Engineer: What surface of the target does this binder cover?

Analyst: A hydrophobic patch, rich in leucine and phenylalanine and bordered by arginines, on a putative LRR receptor-like serine/threonine-protein kinase from Prunus yedoensis var. nudiflora. Every structure and binding verdict here is computed, not measured.

Engineer: The target sequence is: MEFLGIVCGHQHKRVTVLDLQSRQLKGRLSPHIGNLSFVRTLHLQNNSFSSNIPQEIGHLFRLRKLDLGNSFFSGDIPVNISLCSSLEYLGLVGNNLSGKLPAEIGSLSMLQVLYARTI

The starting design, a 69-residue minibinder, is: MSREARERVRIEPAFTREADRQGVDWDDEGEVISDFRAWLRRRGRDISARVAARHLSALIRAAIFDEDQ

Predicted complex (target, then binder):
Amino acid sequence: MEFLGIVCGHQHKRVTVLDLQSRQLKGRLSPHIGNLSFVRTLHLQNNSFSSNIPQEIGHLFRLRKLDLGNSFFSGDIPVNISLCSSLEYLGLVGNNLSGKLPAEIGSLSMLQVLYARTI
Amino acid sequence: MSREARERVRIEPAFTREADRQGVDWDDEGEVISDFRAWLRRRGRDISARVAARHLSALIRAAIFDEDQ
Repeated sequence: MEFLGIVCGHQHKRVTVLDLQSRQLKGRLSPHIGNLSFVRTLHLQNNSFSSNIPQEIGHLFRLRKLDLGNSFFSGDIPVNISLCSSLEYLGLVGNNLSGKLPAEIGSLSMLQVLYARTI
Repeated sequence: MSREARERVRIEPAFTREADRQGVDWDDEGEVISDFRAWLRRRGRDISARVAARHLSALIRAAIFDEDQ
């Protein structure tokens, strides 16, 4: 039984872990991502996304690991990432993000790893 | 119109809230599928576990990205 059609259906797959790294994905990361409130790990690194990071990411209150690195994400880092109070890992490097890291990120007491581009 | 209907076939937040209230183990895909089937049955849709799993996978995928068409 396969939840992730992109990732081969092996035993031990969990709906809470969405590993779609290096899949040549392109286009827009959908704001509907916020409807997947059960997700704990969202690995989307090494793709070709070319949109803003949607503020609806903040709806993922169970999220522990978010990696959006090495794509073409643009615009500001959404302040709503600070709503992911269980976040332990945030990877944003290798994109075209602008602006500064939101000060609200400092409220993420579980955050252990933060990779962000400062340009 | 049919495009708007397809966009409405994404993961319904009500399902995730109901599953949480029932104490689903989100790391147990069989339990998640069973809860999803029960949720659909309450809305008049009675489908097999295999069909439900495919439907849920499609909804998850559609919630993640829009491909340039």

Each variant mutates the best binder so far, its parent. Would you expect serine in place of Ala5, with tyrosine in place of Phe65, to loosen the binder's hold?

Analyst: No, the predicted hold tightens, and both mutations carry forward. Position 5, in helix 1, has no steady target contact either way. In the loop after helix 3, Tyr65 keeps phenylalanine's contacts with the target's Leu25 and Phe49 and adds Leu29. That extra packing may help, but neither mutation is tested alone.

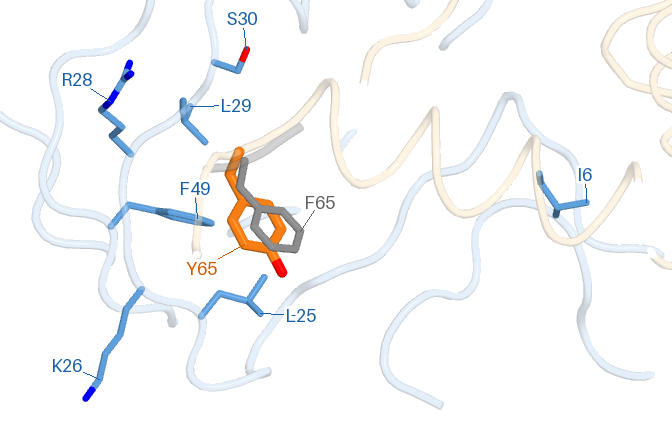
Tyrosine in place of Phe65 near target Leu25, Leu29 and Phe49, with the old side chain gray, the new one orange and target residues blue. The close-ups each come from a single predicted structure, whose polar contacts are dashed; only those that persist from model to model count as bonds in the text.

Engineer: How should alanine in place of Pro13, with glutamate in place of Asp20, rank against the parent?

Analyst: Far below it, with no reliable binding pose predicted. Both sit in helix 1, where Pro13 grazes the target's Asn35 and Asp20 forms a salt bridge with its Arg62. A longer acid might misplace that charge, or removing proline might reshape the helix.

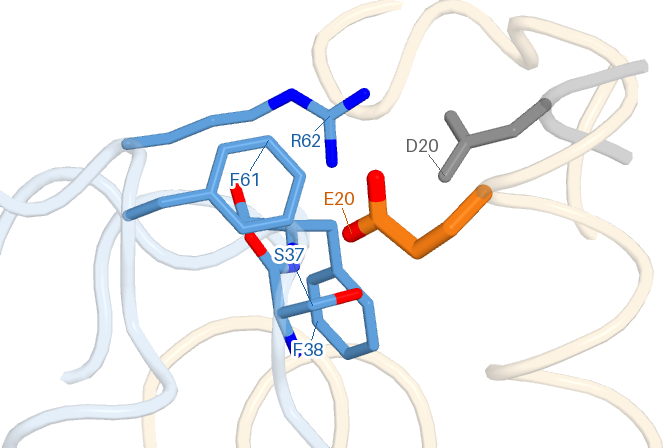
Glutamate in place of Asp20, overlaid on the parent's pose near target Phe38 and Arg62.

Engineer: Does alanine in place of Ser57, with glutamate in place of Asp66, give the target a stronger partner?

Analyst: Yes, a stronger one is predicted, and it becomes the parent. In helix 3, Ser57 rests against the target's Phe3, whereas Ala57 meets its Leu4; a methyl group plausibly suits these oily neighbors. Loop residue 66 keeps its backbone hydrogen bond to target Arg28. Elsewhere, binder Asp68 gains a salt bridge to that arginine and binder Thr16 reaches target Phe38, while binder Val32 leaves target Val15. The credit could belong to either mutation.

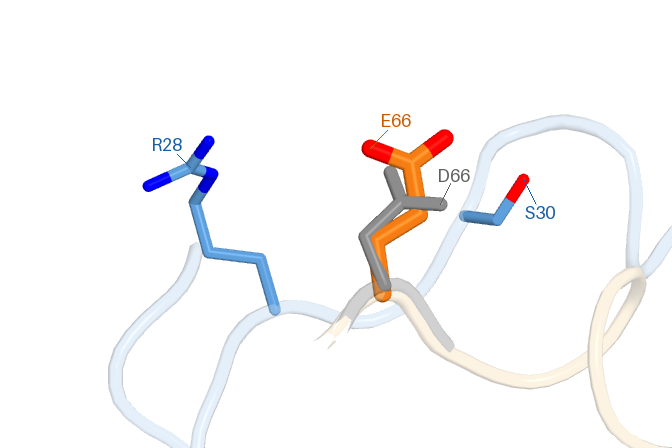
Glutamate in place of Asp66, beside target Arg28 and Ser30.

Engineer: Is valine in place of Glu12, with methionine in place of Glu29, likely to harm binding?

Analyst: Yes, the predicted harm is severe, and no convincing complex emerges. In the parent, Glu12 in helix 1 has no lasting target contact, while Glu29 in helix 2 lies against the target's Lys13. Losing an acid near that positive side chain could be costly, though the pairing leaves the cause open.

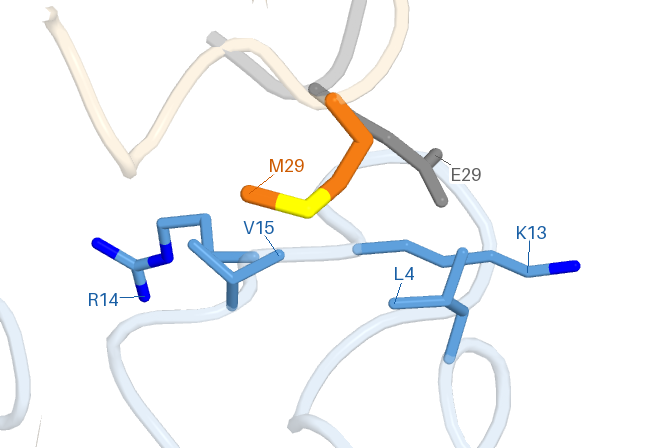
Methionine in place of Glu29, overlaid on the parent's pose near target Leu4, Lys13 and Arg14.

Engineer: Would glutamate in place of Asp27, with proline in place of Glu66, loosen the hold?

Analyst: Yes, the predicted hold loosens greatly, leaving no dependable pose. The parent's loop residue Asp27 touches the target's Arg14, hydrogen-bonds to its Thr16 and pairs with its Arg40. Glu66 bonds backbone to backbone with target Arg28. Glutamate preserves the charge at 27, whereas proline restricts the backbone, so a distorted loop at 66 is my tentative reading.

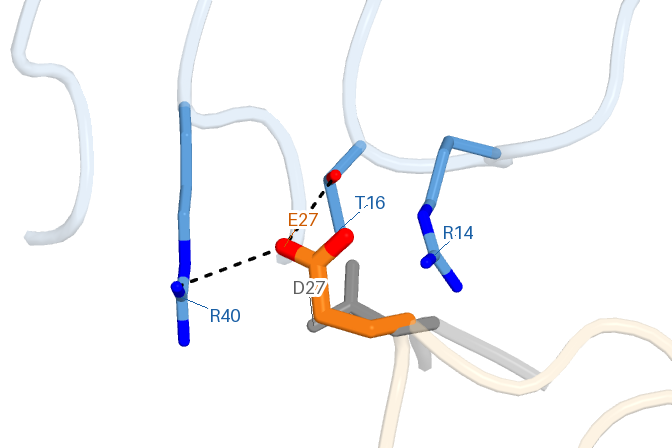
Glutamate in place of Asp27, with target Arg14, Thr16 and Arg40.

Engineer: Where does aspartate in place of Ile64, with asparagine in place of Glu66, rank?

Analyst: Far below the parent in predicted binding, and it cannot be placed with confidence. Ile64, at the end of helix 3, nestles among the target's Leu20, Leu36 and Leu44. Burying a charge among leucines is probably expensive. Asparagine could in principle still make Glu66's backbone bond, so it is the less likely cause.

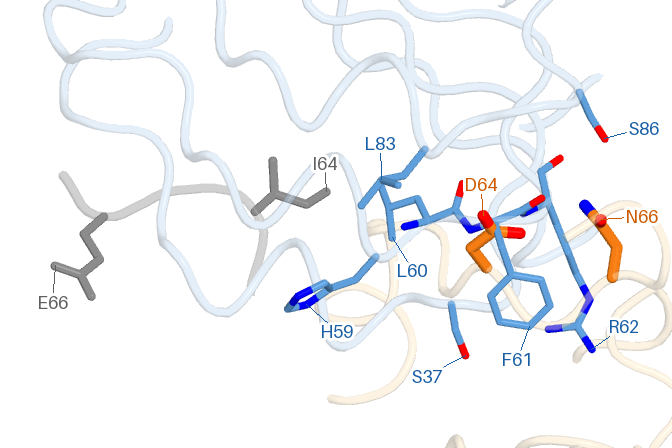
Aspartate in place of Ile64 and asparagine in place of Glu66, overlaid on the parent's pose, with target Ser37, Phe61 and Arg62 among the residues drawn.

Engineer: Could you check whether valine in place of Glu12, with alanine in place of Asp35, makes a stronger partner?

Analyst: Yes, a far stronger one in the prediction, and this is the new parent. Val12 now touches the target's Asn35, while binder position 35, in helix 2, has no steady contact before or after. Helix 1 engages differently: binder Val9 replaces Arg10 against target His32, and binder Ile11 leaves target Asn35 and Leu36. Binder Val32 also regains target Val15.

Shedding these acids may let the helices sit better, though neither mutation can take sole credit. Since Val12 is acceptable here, suspicion for its earlier failure shifts to the accompanying Met29.

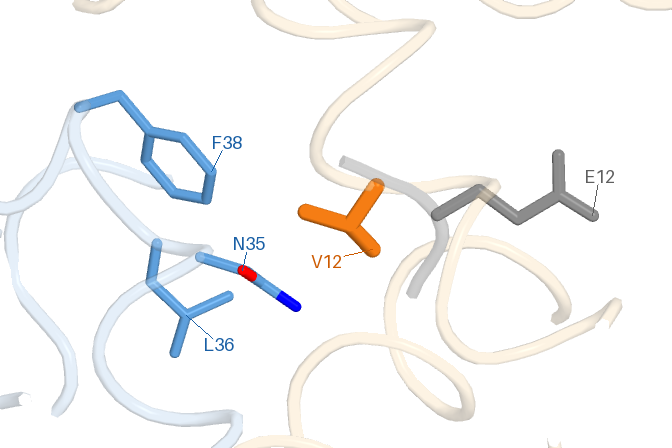
Valine in place of Glu12, near target Asn35, Leu36 and Phe38.

Engineer: Is threonine in place of Ala49, with asparagine in place of Glu66, likely to be harmful?

Analyst: No, it is predicted to be neutral, so the parent stays. Position 49 in helix 3 has no steady contact either way, and Asn66 keeps the backbone bond to target Arg28, which needs no particular side chain. Binder Ile64 gains target Leu20 as Val12 loses target Asn35. This tolerance of Asn66 points to Asp64 as the earlier problem.

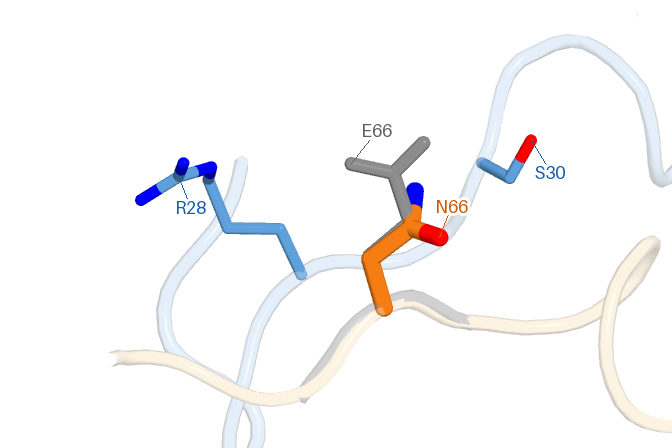
Asparagine in place of Glu66, beside target Arg28 and Ser30.

Engineer: Would you expect leucine in place of Ile64, with proline in place of Glu67, to loosen the hold?

Analyst: No, the modelled hold is about the same, and neither is kept. Leu64 retains the backbone bond to the target's Ser30 and contact with its Leu36, exchanging Leu44 for Ile33 and Leu42. The pocket seems to accept another hydrophobic shape. Loop position 67 only brushes target Lys26 and Gly27 either way, while binder Asp68 gains contact with that lysine.

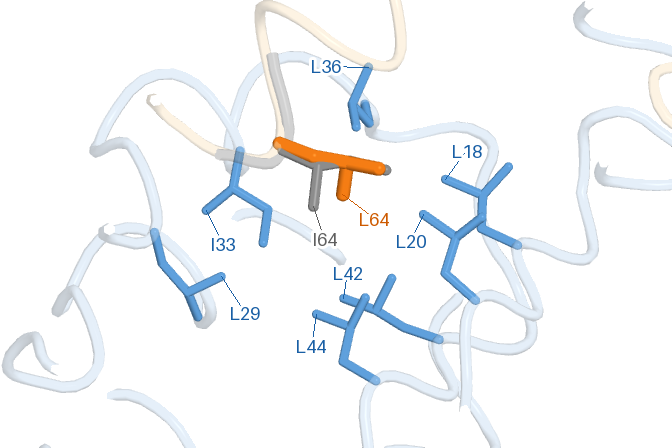
Leucine in place of Ile64, among target Ile33, Leu36, Leu42 and Leu44.

Engineer: How should glutamate in place of Asp27, with glutamate in place of Arg54, be ranked?

Analyst: Level with the parent in predicted binding, so the parent stands. Glu27 keeps aspartate's links to the target's Arg14, Thr16 and Arg40, adding packing against that threonine and a salt bridge to Arg14, without evident benefit. Position 54 in helix 3 has no regular target partner. Either acid apparently serves at 27, which implicates Pro66 in the earlier pairing.

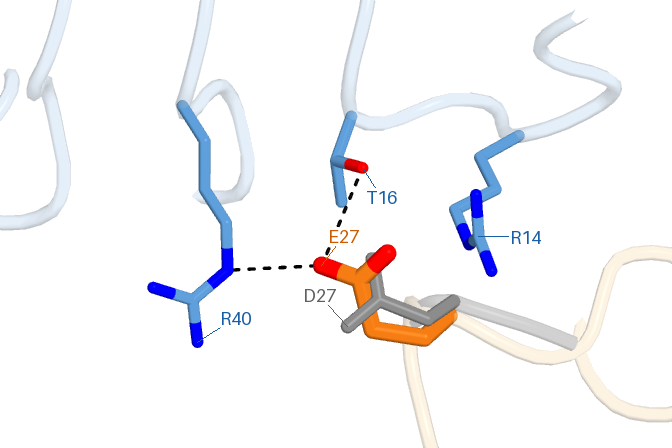
Glutamate in place of Asp27, beside target Arg14, Thr16 and Arg40.

Engineer: Does isoleucine in place of Glu29, with valine in place of Arg50, give a stronger partner?

Analyst: No, a far weaker one is predicted, with no trustworthy pose. In this parent Glu29 lies against the target's Leu4, and Arg50 in helix 3 makes no steady contact. Those contacts do not explain the loss. Both hydrophobic replacements of Glu29 fare badly, hinting that its charge matters, but each comes with another mutation.

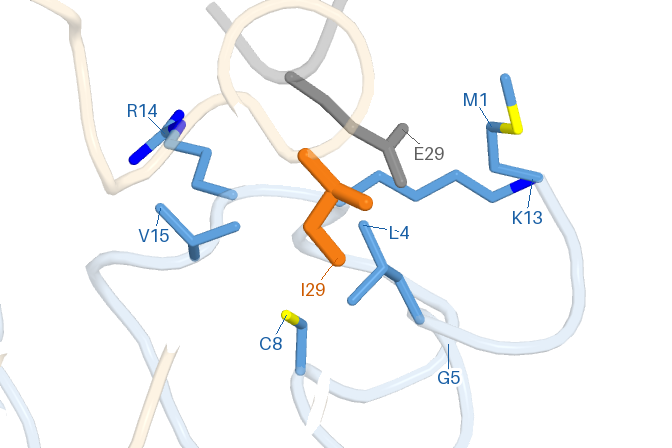
Isoleucine in place of Glu29, overlaid on the parent's pose near target Leu4, Lys13 and Val15.

Engineer: Is valine in place of Ala63, with arginine in place of Tyr65, likely to hurt binding?

Analyst: Yes, it is predicted to hurt badly. Val63, in helix 3, still touches the target's His32 and Leu36 but loses alanine's backbone bond to its Ile33. Arg65 keeps target Leu25 and bonds to the backbone of Lys26, yet gives up Leu29 and Phe49.

Binder Arg61 also ends up near the like-charged target Arg23. Binder Val12 and Asp27 lose packing contacts, and Ile64 trades target Leu44 for Ile33. Crowding at 63, loss of the aromatic ring at 65, or both could be responsible.

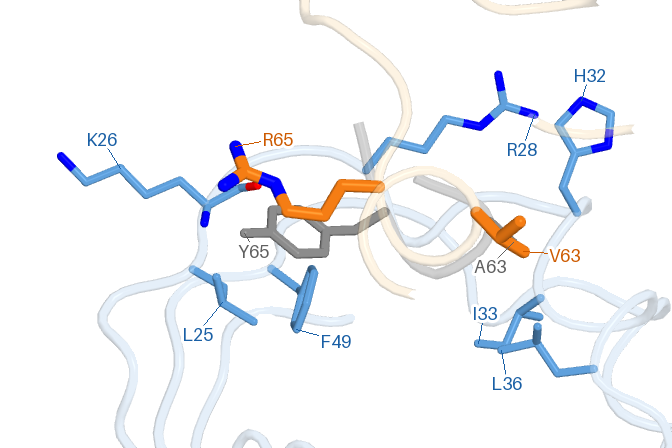
Arginine in place of Tyr65 and valine in place of Ala63, with target Leu25, Lys26, His32, Ile33 and Phe49.

Engineer: Would leucine in place of Ile60, with phenylalanine in place of Tyr65, loosen the hold?

Analyst: Yes, the computed hold loosens. Ile60 in helix 3 spans the target's Leu18, Leu36 and Phe38, whereas leucine reaches only Phe38. Binder Arg8 picks up target His32. Phe65 keeps all of tyrosine's packing, including target Leu29, so the changed branching at 60 is the likelier cause.

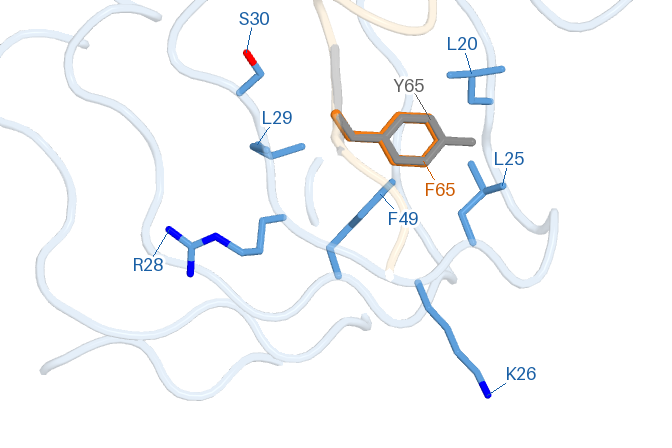
Phenylalanine in place of Tyr65, near target Leu25, Leu29 and Phe49.

Engineer: Where does valine in place of Ile33, with glycine in place of Glu66, rank?

Analyst: About level in the prediction, and it is not adopted. The binder's Ile33, in helix 2, only skims target Leu4, and valine loses that touch. Gly66 drops the backbone bond to target Arg28, and Tyr65 loses target Leu29. Meanwhile binder Gln69 meets target Leu25 and bonds to the Lys26 backbone, and binder Ile64 reaches the target's Ile33. These new contacts may compensate.

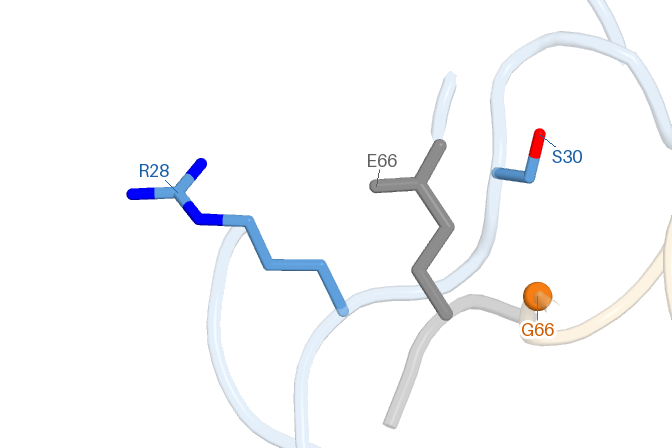
Glycine in place of Glu66, beside target Arg28 and Ser30.

Engineer: Could you check whether tryptophan in place of Ala57, with methionine in place of Ile60, makes a stronger partner?

Analyst: No, an equivalent one is predicted, so the parent remains. Trp57 trades the target's Phe3 and Leu4 for its Arg14, Val15 and Leu18. Met60 keeps isoleucine's partners and adds target Val15, perhaps because its flexible chain adapts to the surface. Binder Ile64 gains target Leu18, while Val12 loses target Asn35. Broader contact brings no clear modelled advantage.

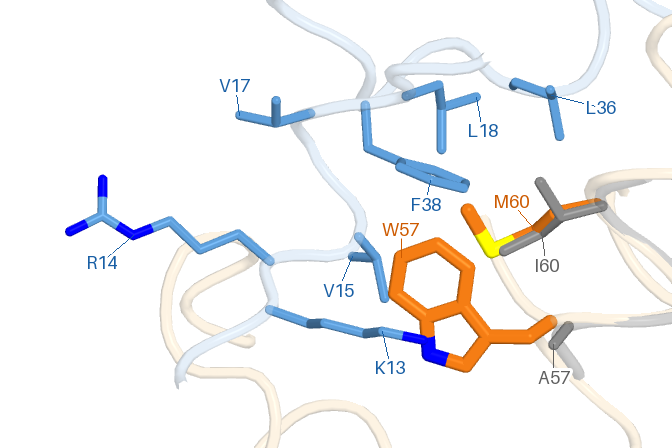
Methionine in place of Ile60 and tryptophan in place of Ala57, with target Arg14, Val15, Leu18, Leu36 and Phe38.

Engineer: Is glutamine in place of Val9, with methionine in place of Glu67, likely to be harmful?

Analyst: No, the expected effect is neutral, and neither carries forward. Gln9 in helix 1 leans on the target's His32 as valine does, and Met67 just grazes its Lys26 and Gly27 as glutamate does. Both positions seem tolerant of a change in polarity.

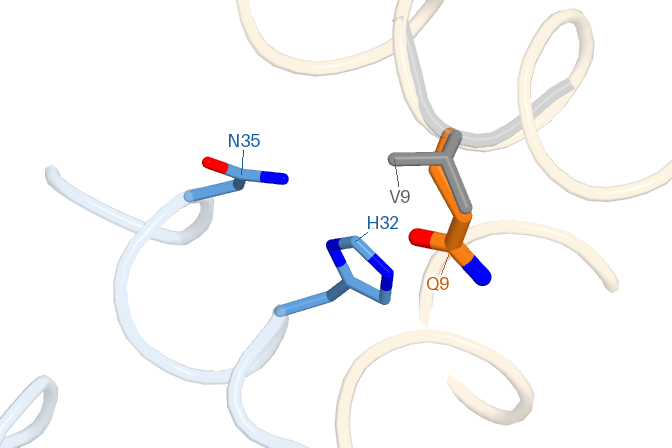
Glutamine in place of Val9, near target His32 and Asn35.

Engineer: Which design comes out best overall?

Analyst: The one carrying Ser5, Val12, Ala35, Ala57, Tyr65 and Glu66. Its predicted binding is far better than the start's, and its modelled interface is confident. Its sequence is: MSRESRERVRIVPAFTREADRQGVDWDDEGEVISAFRAWLRRRGRDISARVAARHLAALIRAAIYEEDQ

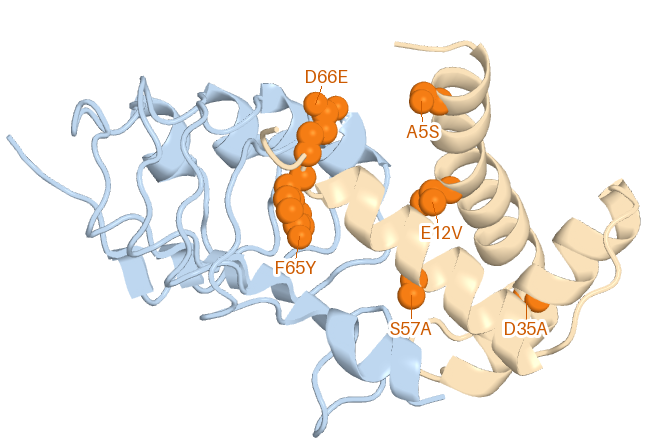
The whole final complex, with the target pale blue, the binder pale orange and side chains that differ from the start as orange spheres.

Engineer: What does this target want from a binder?

Analyst: The predictions favor a hydrophobic center built on helix 3 and the following loop. That means isoleucine or methionine at 60 across the target's Leu18, Leu36 and Phe38, small alanine at 63, isoleucine or leucine at 64, and an aromatic ring at 65 against its Leu25, Leu29 and Phe49. Backbone bonds from 63 and 64 to target Ile33 and Ser30 accompany that packing, and binder Trp26 covers target Val15 and Phe38.

Around the edge, they favor keeping Asp20 by target Arg62, either acid at 27 by target Arg40, and Glu29, while replacing the acids at 12 and 35 together with valine and alanine. They argue against a charge at 64, proline at 66, leucine at 60, hydrophobic residues at 29, and valine at 63 combined with arginine at 65. Each warning is an inference from paired mutations.